The target is endoribonuclease YbeY from Bacteroidales: MIRFEVIDATFNLRRKIAIKNWINEIILRKNRKTGSVNYLFASDPYVLNVNRQFLGHDYYTDIITFDTSDYESPGAVNCQSDRLSADIVISLDTVLANSESYGSTFSNELYRVMAHGILHLLGYDDHSESDIVEMRKAEDEALGLLQHFGLGDDQCYIPSSPLTTNR

The starting design is a 65-residue minibinder: MSLPEEDVRELKSYGLEAEALGMPPLQAFIVVSRSGRVYAVLLMIRRRRVHVRDERGNIYLLRVD

Here is the predicted structure of the unmutated complex.
């Protein structure tokens, strides 16, 4: 089951059913099934607070991912489960700033970041140069699927407070 | 690795209290448990999910059902 929540932001995610089907397809193509995947969309102050207080990081980030697959079935069975479960936090403000910096649309950057979080949980990495290349290839493949689900430039986000600097 | 049982009960209580008080979701803070251990706590209140990071950097999920 895939769920979407908005926290401290004026944002209405469009095309939720199509996006759920798209994320399910990404997971299925990697021979996994979707467990409980929760996307939380928030503003920079909330995500920065998580970074600072929980992770010990003092910088803005577009995404924070928590793998919860081991807790898919309450009852303490470590399913070496083919099910992917996660809690994923996305900063809409950082996604918007990055889209402007890259010259892409907000929708495209949002979808790329959503796929990135799933791919990371599927075992893709972005630390080494070869890992970065493979991650980007997987992201491009995921973005290439959007049109099969009728997804395009569907999303609009207007921040409640203008971002200032330092991204 | 597992958290000390006395701390588990205490850490879960933050999720229950936050839900009872109707606090906004996605709250993060540092606590010192009654046993003297330091934890980072992240509350995802709508699902009664308490993410915890211990002093060694291990991350746990505590479900409050």
């Amino acid at each position: 089951m895939i769920r979407f929540e908005v926290i401290d932001a004026t944002f209405n995610l469009r095309r939720k059913i199509a996006i759920k089907n798209w994320i399910n397809e990404i997971i299925l193509r990697k021979n996994r099934k979707t467990g409980s995947v929760n996307y939380l969309f928030a503003s920079d102050p909330y995500v920065l607070n998580v970074n600072r207080q929980f992770l010990g990081h003092d910088y803005y980030t577009d995404i924070i991912t928590f793998d919860t697959s081991d807790y898919e079935s309450p009852g303490a069975v470590n399913c070496q489960s083919d099910r992917l479960s996660a809690d994923i936090v996305i900063s809409l403000d950082t996604v918007l700033a990055n889209s402007e910096s890259y010259g892409s649309t907000f929708s495209n950057e949002l979808y790329r970041v959503m796929a990135h979080g799933i791919l990371h949980l599927l075992g893709y990495d972005d630390h080494s140069e070869s890992d970065i290349v493979e991650m980007r290839k997987a992201e491009d493949e995921a973005l290439g699927l959007l049109q099969h689900f009728g997804l395009g430039d569907d999303q609009c986000y207007i921040p409640s407070s203008p971002l200032t600097t330092n991204r | 690795m597992s958290l000390p049982e006395e701390d588990v009960r205490e850490l879960k209580s933050y999720g229950l209290e936050a839900e009872a008080l109707g606090m906004p979701p996605l709250q993060a803070f540092i606590v010192v448990s009654r046993s003297g251990r330091v934890y980072a706590v992240l509350l995802m209140i709508r699902r009664r999910r308490v993410h915890v990071r211990d002093e060694r950097g291990n991350i746990y999920l505590l479900r409050v059902d």

The site combines a target helix bearing Y46, N49, V50, Q53 and F54 with strands that expose I7, L40 and F66. Around this largely hydrophobic surface lie the target's charged R3, E5 and D87, and Y71 on another helical segment. The binder meets it with four strands and their loops. Every complex described here is a computed model, and every binding outcome is predicted from those models rather than measured. Each round edits the binder's parent sequence, meaning the best design so far.

## Round 1: R46E

The loop edit R46E makes the modelled interaction much weaker. The arginine rests against target E5, whereas the glutamate variant has no reliable placement on the target. Repulsion between neighbouring carboxylates is the likely cause.

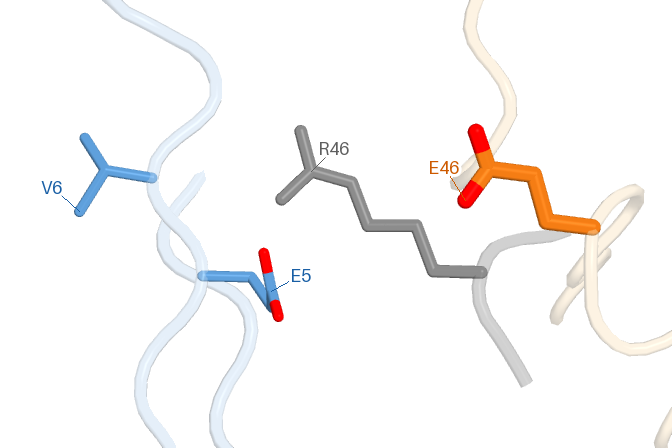
R46E beside target E5 and V6, with the old side chain in gray, the new one in orange and target residues in blue. Dashes in these pictures mark polar contacts in a single prediction; the text counts only contacts that most of the models share.

## Round 2: R63F

With R63F, in the binder's C-terminal loop, computed binding drops sharply. The arginine lies against target Y71 and hydrogen-bonds to its backbone. Phenylalanine could offer packing but cannot donate that bond, which may be why the model no longer settles on a binding mode.

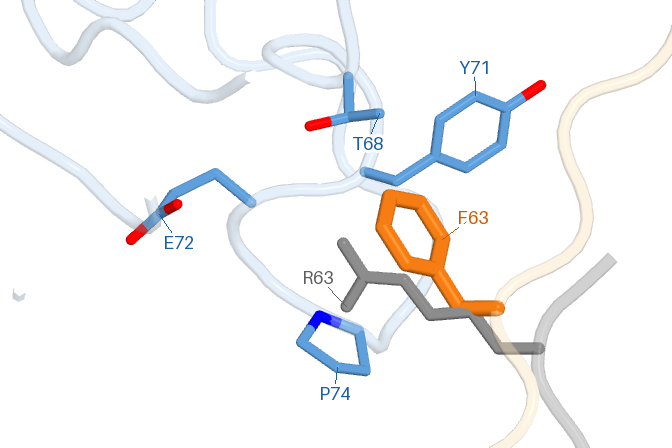
R63F laid onto the earlier design's pose, near target T68, Y71, E72 and P74.

## Round 3: G15L and R56E

G15L in the first helix and R56E in a loop together make the modelled interaction much stronger, and both enter the parent sequence. Neither position holds a steady target contact, before or after. Elsewhere, binder P24 gains packing against target Y46, while binder L26 loses target V89. These contacts hardly explain the gain. Leucine might stabilize the helix better than glycine, but the edits' contributions cannot be separated.

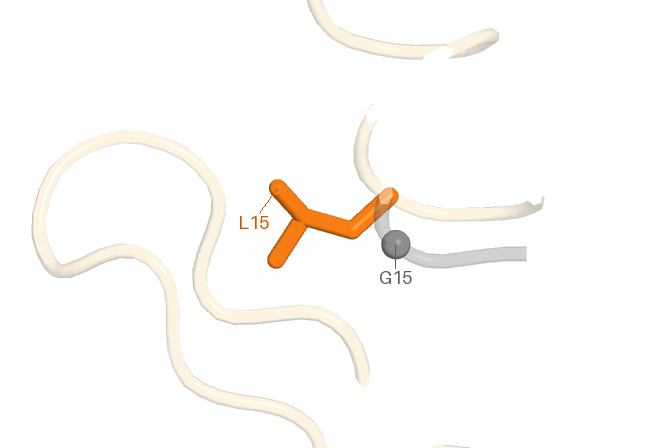
G15L, with no target residue close enough to be drawn.

## Round 4: A40E

Computed binding goes far down with A40E, on the second strand. The alanine sits against target F54, and with glutamate the complex becomes uncertain. A longer, charged side chain probably fits poorly against that ring and is costly to strip of water.

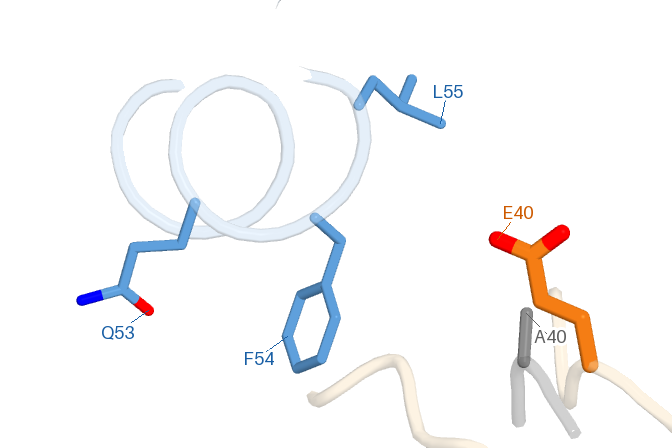
A40E with target Q53, F54 and L55.

## Round 5: R46H and L61W

Pairing R46H with L61W, on the fourth strand, leaves computed binding about level, so neither is kept. Histidine preserves the contact with target E5 and adds a hydrogen bond to it. Tryptophan covers target T68 and Y71, as leucine did. Both look tolerated, although opposing effects could be cancelling.

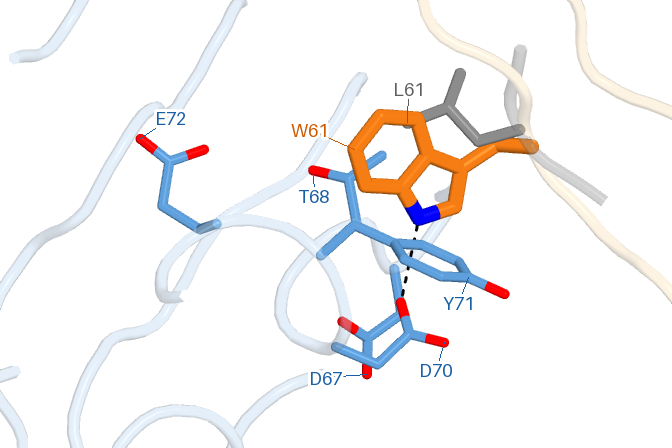
L61W among target D67, T68, D70, Y71 and E72.

## Round 6: A28L and Y60L

The modelled interaction weakens greatly under A28L and Y60L, on the first and fourth strands. Binder A28 makes a backbone hydrogen bond to target N49 and nestles against N49, V50 and Q53, while binder Y60 only grazes target Y71. The variant has no dependable pose. Leucine may crowd the close approach to the target helix, though losing the tyrosine could also matter.

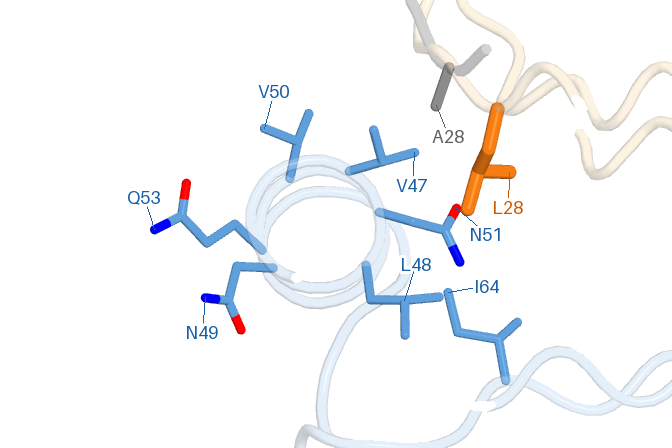
A28L with nearby target residues, including N49, V50 and Q53.

## Round 7: M44R and R46K

M44R, on the second strand, combined with R46K sends computed binding steeply down. The methionine touches target L40, F66 and D87, and binder R46 touches target E5; the variant's contacts are too uncertain to read. Since lysine conserves the loop's charge, I suspect the arginine introduced into a mostly hydrophobic patch, but this round does not isolate it.

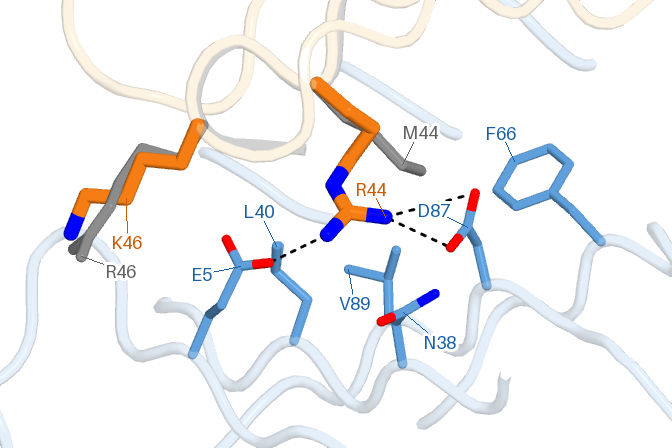
M44R and R46K near target E5, L40, F66 and D87.

## Round 8: R47A

Trimming a loop residue with R47A weakens the modelled interaction. The arginine lies against target R3 and N38, and alanine keeps no lasting contact. That packing appears to be worth more than relief from the like charge of target R3.

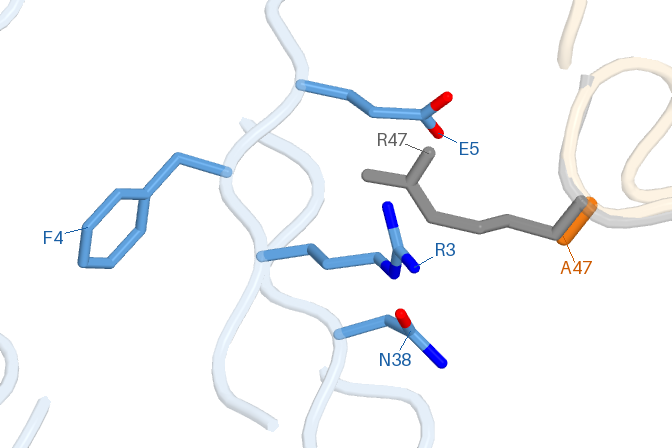
R47A with target R3, F4, E5 and N38.

## Round 9: A28R and I30Q

Two first-strand edits, A28R and I30Q, lower computed binding a great deal. In the parent sequence, A28 fits against target N49, V50 and Q53, and binder I30 just brushes Q53. The edited binder cannot be placed with confidence. Arginine may be too bulky for the alanine's niche, with the glutamine's share unknown.

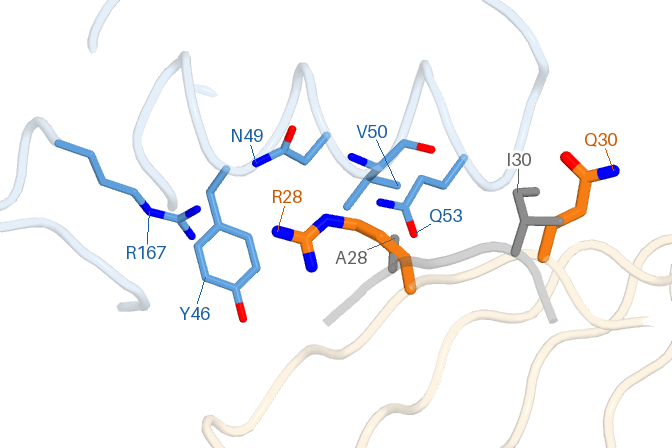
A28R and I30Q near target Y46, N49, V50 and Q53.

## Round 10: L26Y and L42Y

With L26Y and L42Y, on the first and second strands, the modelled interaction gets far weaker. Binder L26 covers target I7, Y46 and V50, and binder L42 covers target V50, F54 and F66. No convincing arrangement emerges with the tyrosines, whose larger rings and polar hydroxyls plausibly disrupt this hydrophobic centre.

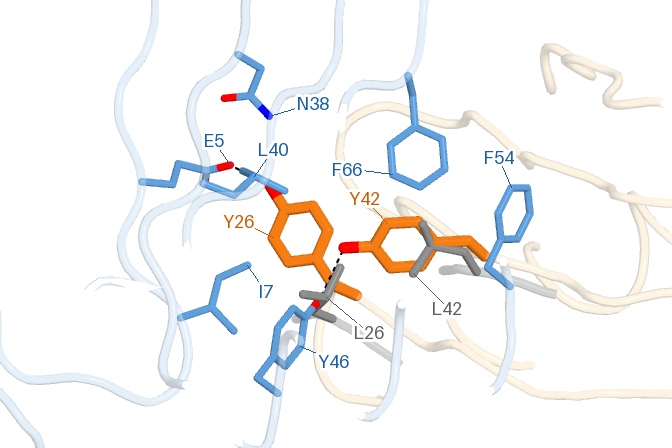
L26Y and L42Y with target residues including I7, Y46, F54 and F66.

## Round 11: L42Y

L42Y alone also takes computed binding far down. The tyrosine keeps target F66 but trades V50 and F54 for packing on target V47 and a hydrogen bond to target N51. The whole binder shifts: its P24 leaves target Y46, and its L26 moves from target Y46 and V50 to V47. New contacts, such as binder I30 on target F54, apparently do not repay the loss of the original fit.

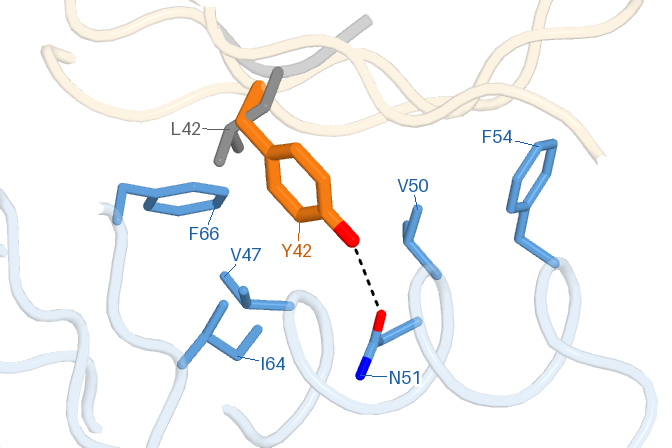
L42Y among target V47, V50, N51, F54 and F66.

## Round 12: P25R and A28I

P25R, in the loop before the first strand, and A28I leave the modelled interaction much weaker. The proline normally rests on target I7, and the alanine on target N49, V50 and Q53. The variant's position is unresolved. Crowding at binder position 28 is again plausible, but so is the loss of proline's packing and rigidity.

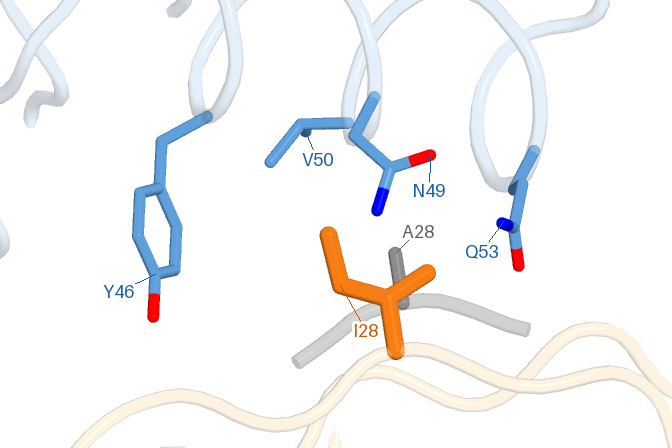
A28I beside target Y46, N49, V50 and Q53.

## Round 13: H51Y

H51Y, on the third strand, raises computed binding and joins the parent sequence. Like histidine, tyrosine contacts target F54, F66 and D87 and hydrogen-bonds to D87. Elsewhere, binder A28 lets go of target Q53. With the edited residue's partners unchanged, the gain may reflect better fit: a larger ring against the phenylalanines and a hydroxyl well placed for the carboxylate.

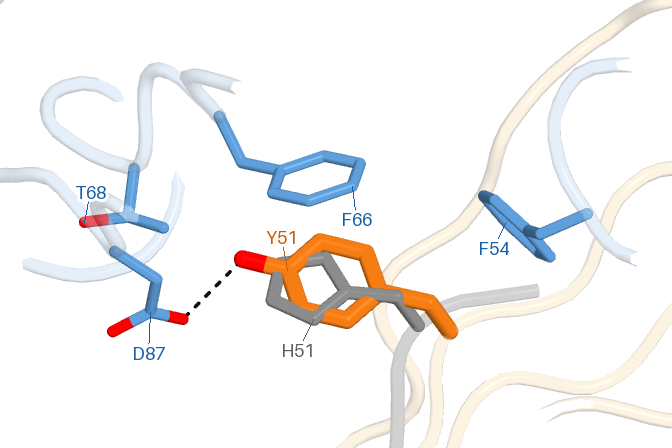
H51Y with target F54, F66, T68 and D87.

## Round 14: L42R

After L42R, the modelled interaction is far weaker. Leucine's seat among target V50, F54 and F66 gives way to a poorly defined complex. Those side chains offer no countercharge for a buried arginine, so this position seems to need something compact and nonpolar.

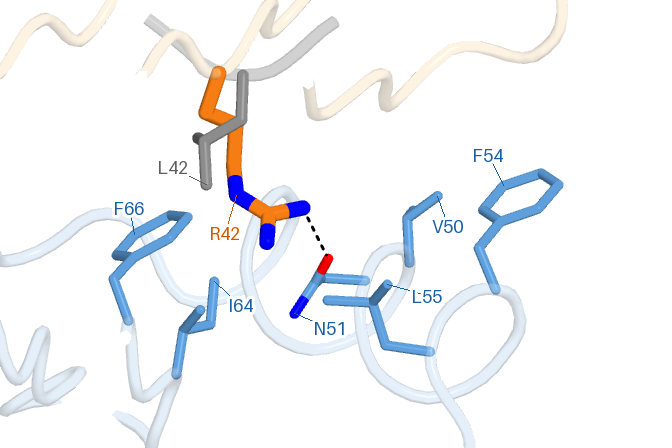
L42R with target residues including V50, F54 and F66.

## Round 15: R46A and L62M

The loop edits R46A and L62M bring computed binding down heavily. In this parent sequence R46 forms a salt bridge with target E5, which alanine scarcely reaches. Methionine loses the faint contact that binder L62 had with target Y71. Binder R63 also gives up its packing and hydrogen bond there, and binder M44 leaves target L40. The damage could come from either loop or both.

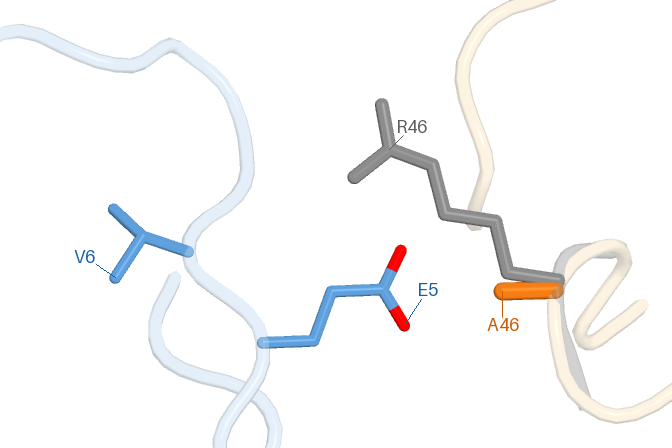
R46A beside target E5 and V6.

## Round 16: A28E

A28E by itself greatly weakens the modelled interaction. Glutamate hydrogen-bonds to target N49 and lies against N49 and Q53, but alanine's backbone bond and its contact with target V50 are gone. Binder P24 also loses target Y46, and binder L26 loses target V50. The longer side chain probably pries the strand from the helix, consistent with the other enlargements here.

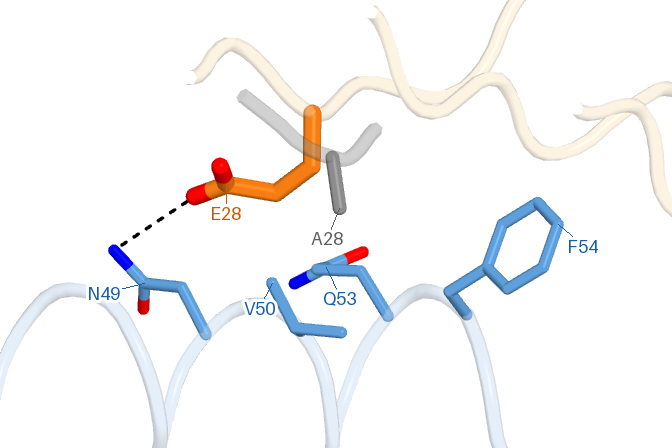
A28E with target N49, V50, Q53 and F54.

## Round 17: A40E

A40E returns, now alongside binder Y51, and computed binding again falls a long way. Alanine's contact with target F54 is replaced by no trustworthy binding mode. The improved parent sequence seems no better able to hold a carboxylate against that ring.

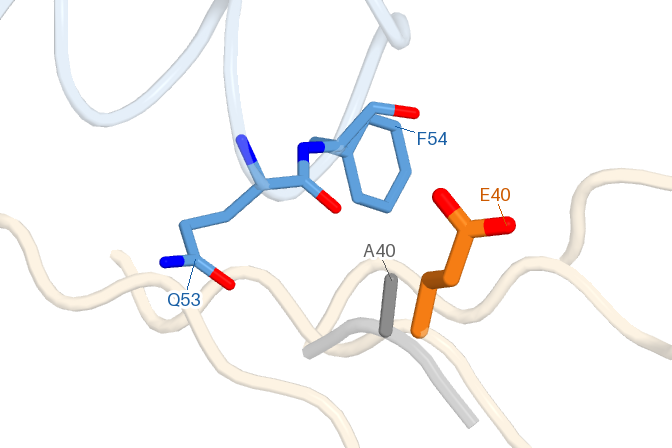
A40E next to target Q53 and F54.

## Round 18: Y51F

Removing a hydroxyl with Y51F makes the modelled interaction weaker. Phenylalanine retains packing with target F54, F66 and D87 and adds T68, but cannot hydrogen-bond to D87. Binder R49 also stops packing against that aspartate, while binder R53 gains a bond to the backbone of target L55. The comparison suggests that the tyrosine's hydroxyl contributes beyond its ring.

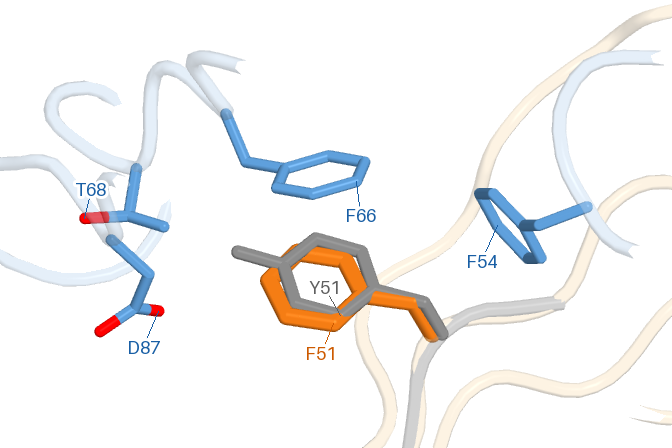
Y51F among target F54, F66, T68 and D87.

## Round 19: V41A

With V41A, on the second strand, computed binding goes down. Valine and alanine both merely skim target F54, while binder A28 gains target Q53 and binder Y51 gains target T68. The contacts do not explain the decline. Valine favors strand conformations and may support the binder's own fold.

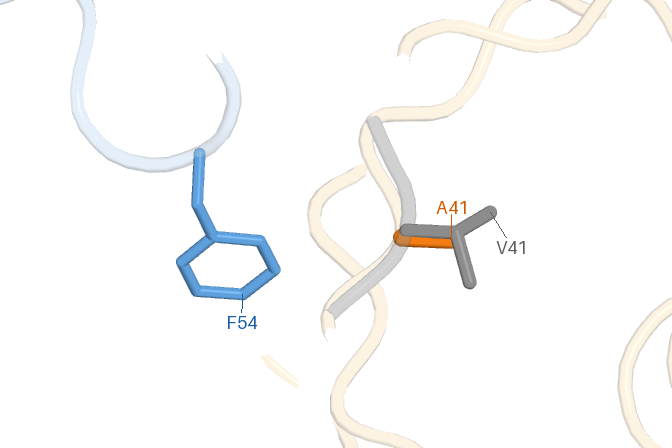
V41A near target F54.

## The final design

The best design overall comes from round 13 and carries G15L, R56E and H51Y. Its computed binding is far above that of the start, and its interface is predicted with confidence.

Its sequence is: MSLPEEDVRELKSYLLEAEALGMPPLQAFIVVSRSGRVYAVLLMIRRRRVYVRDEEGNIYLLRVD

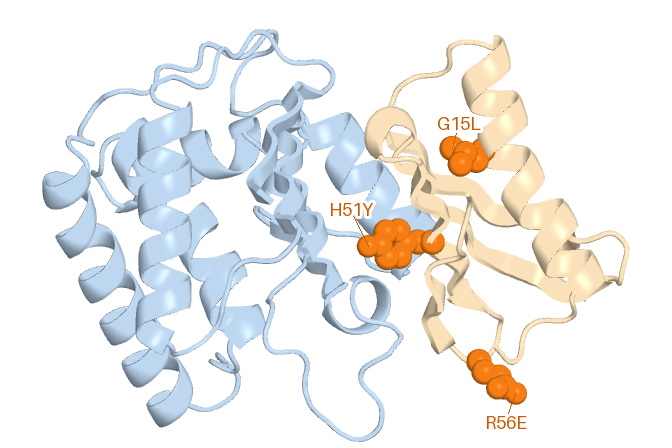
The whole final complex, with the target in pale blue, the binder in pale orange and side chains that differ from the start as orange spheres.

## What this target wants

The predictions favor a close-fitting hydrophobic centre. Binder L26, L42 and M44 cover target I7, L40, Y46, V50, F54 and F66, with binder P24 and P25 alongside. Small side chains suit binder positions 28 and 40, where alanine approaches the target helix closely. At binder position 51 the models prefer tyrosine, which combines aromatic packing with a hydrogen bond to target D87.

Around the rim, the favored design uses long polar side chains: binder R46 pairs with target E5, binder R47 reaches target N38, binder R49 bridges to target E72 and D87, and binder R63 bonds to the backbone of target Y71. Histidine may also serve at binder position 46, although it was tried only with L61W.

The predictions argue against added bulk or charge at binder positions 28, 40 and 42, an acid facing target E5, and removing the hydrogen-bond donors at binder positions 51 and 63. They also favor keeping binder V41 and the L15 and E56 pair, which make little or no target contact and may act through the binder's own structure.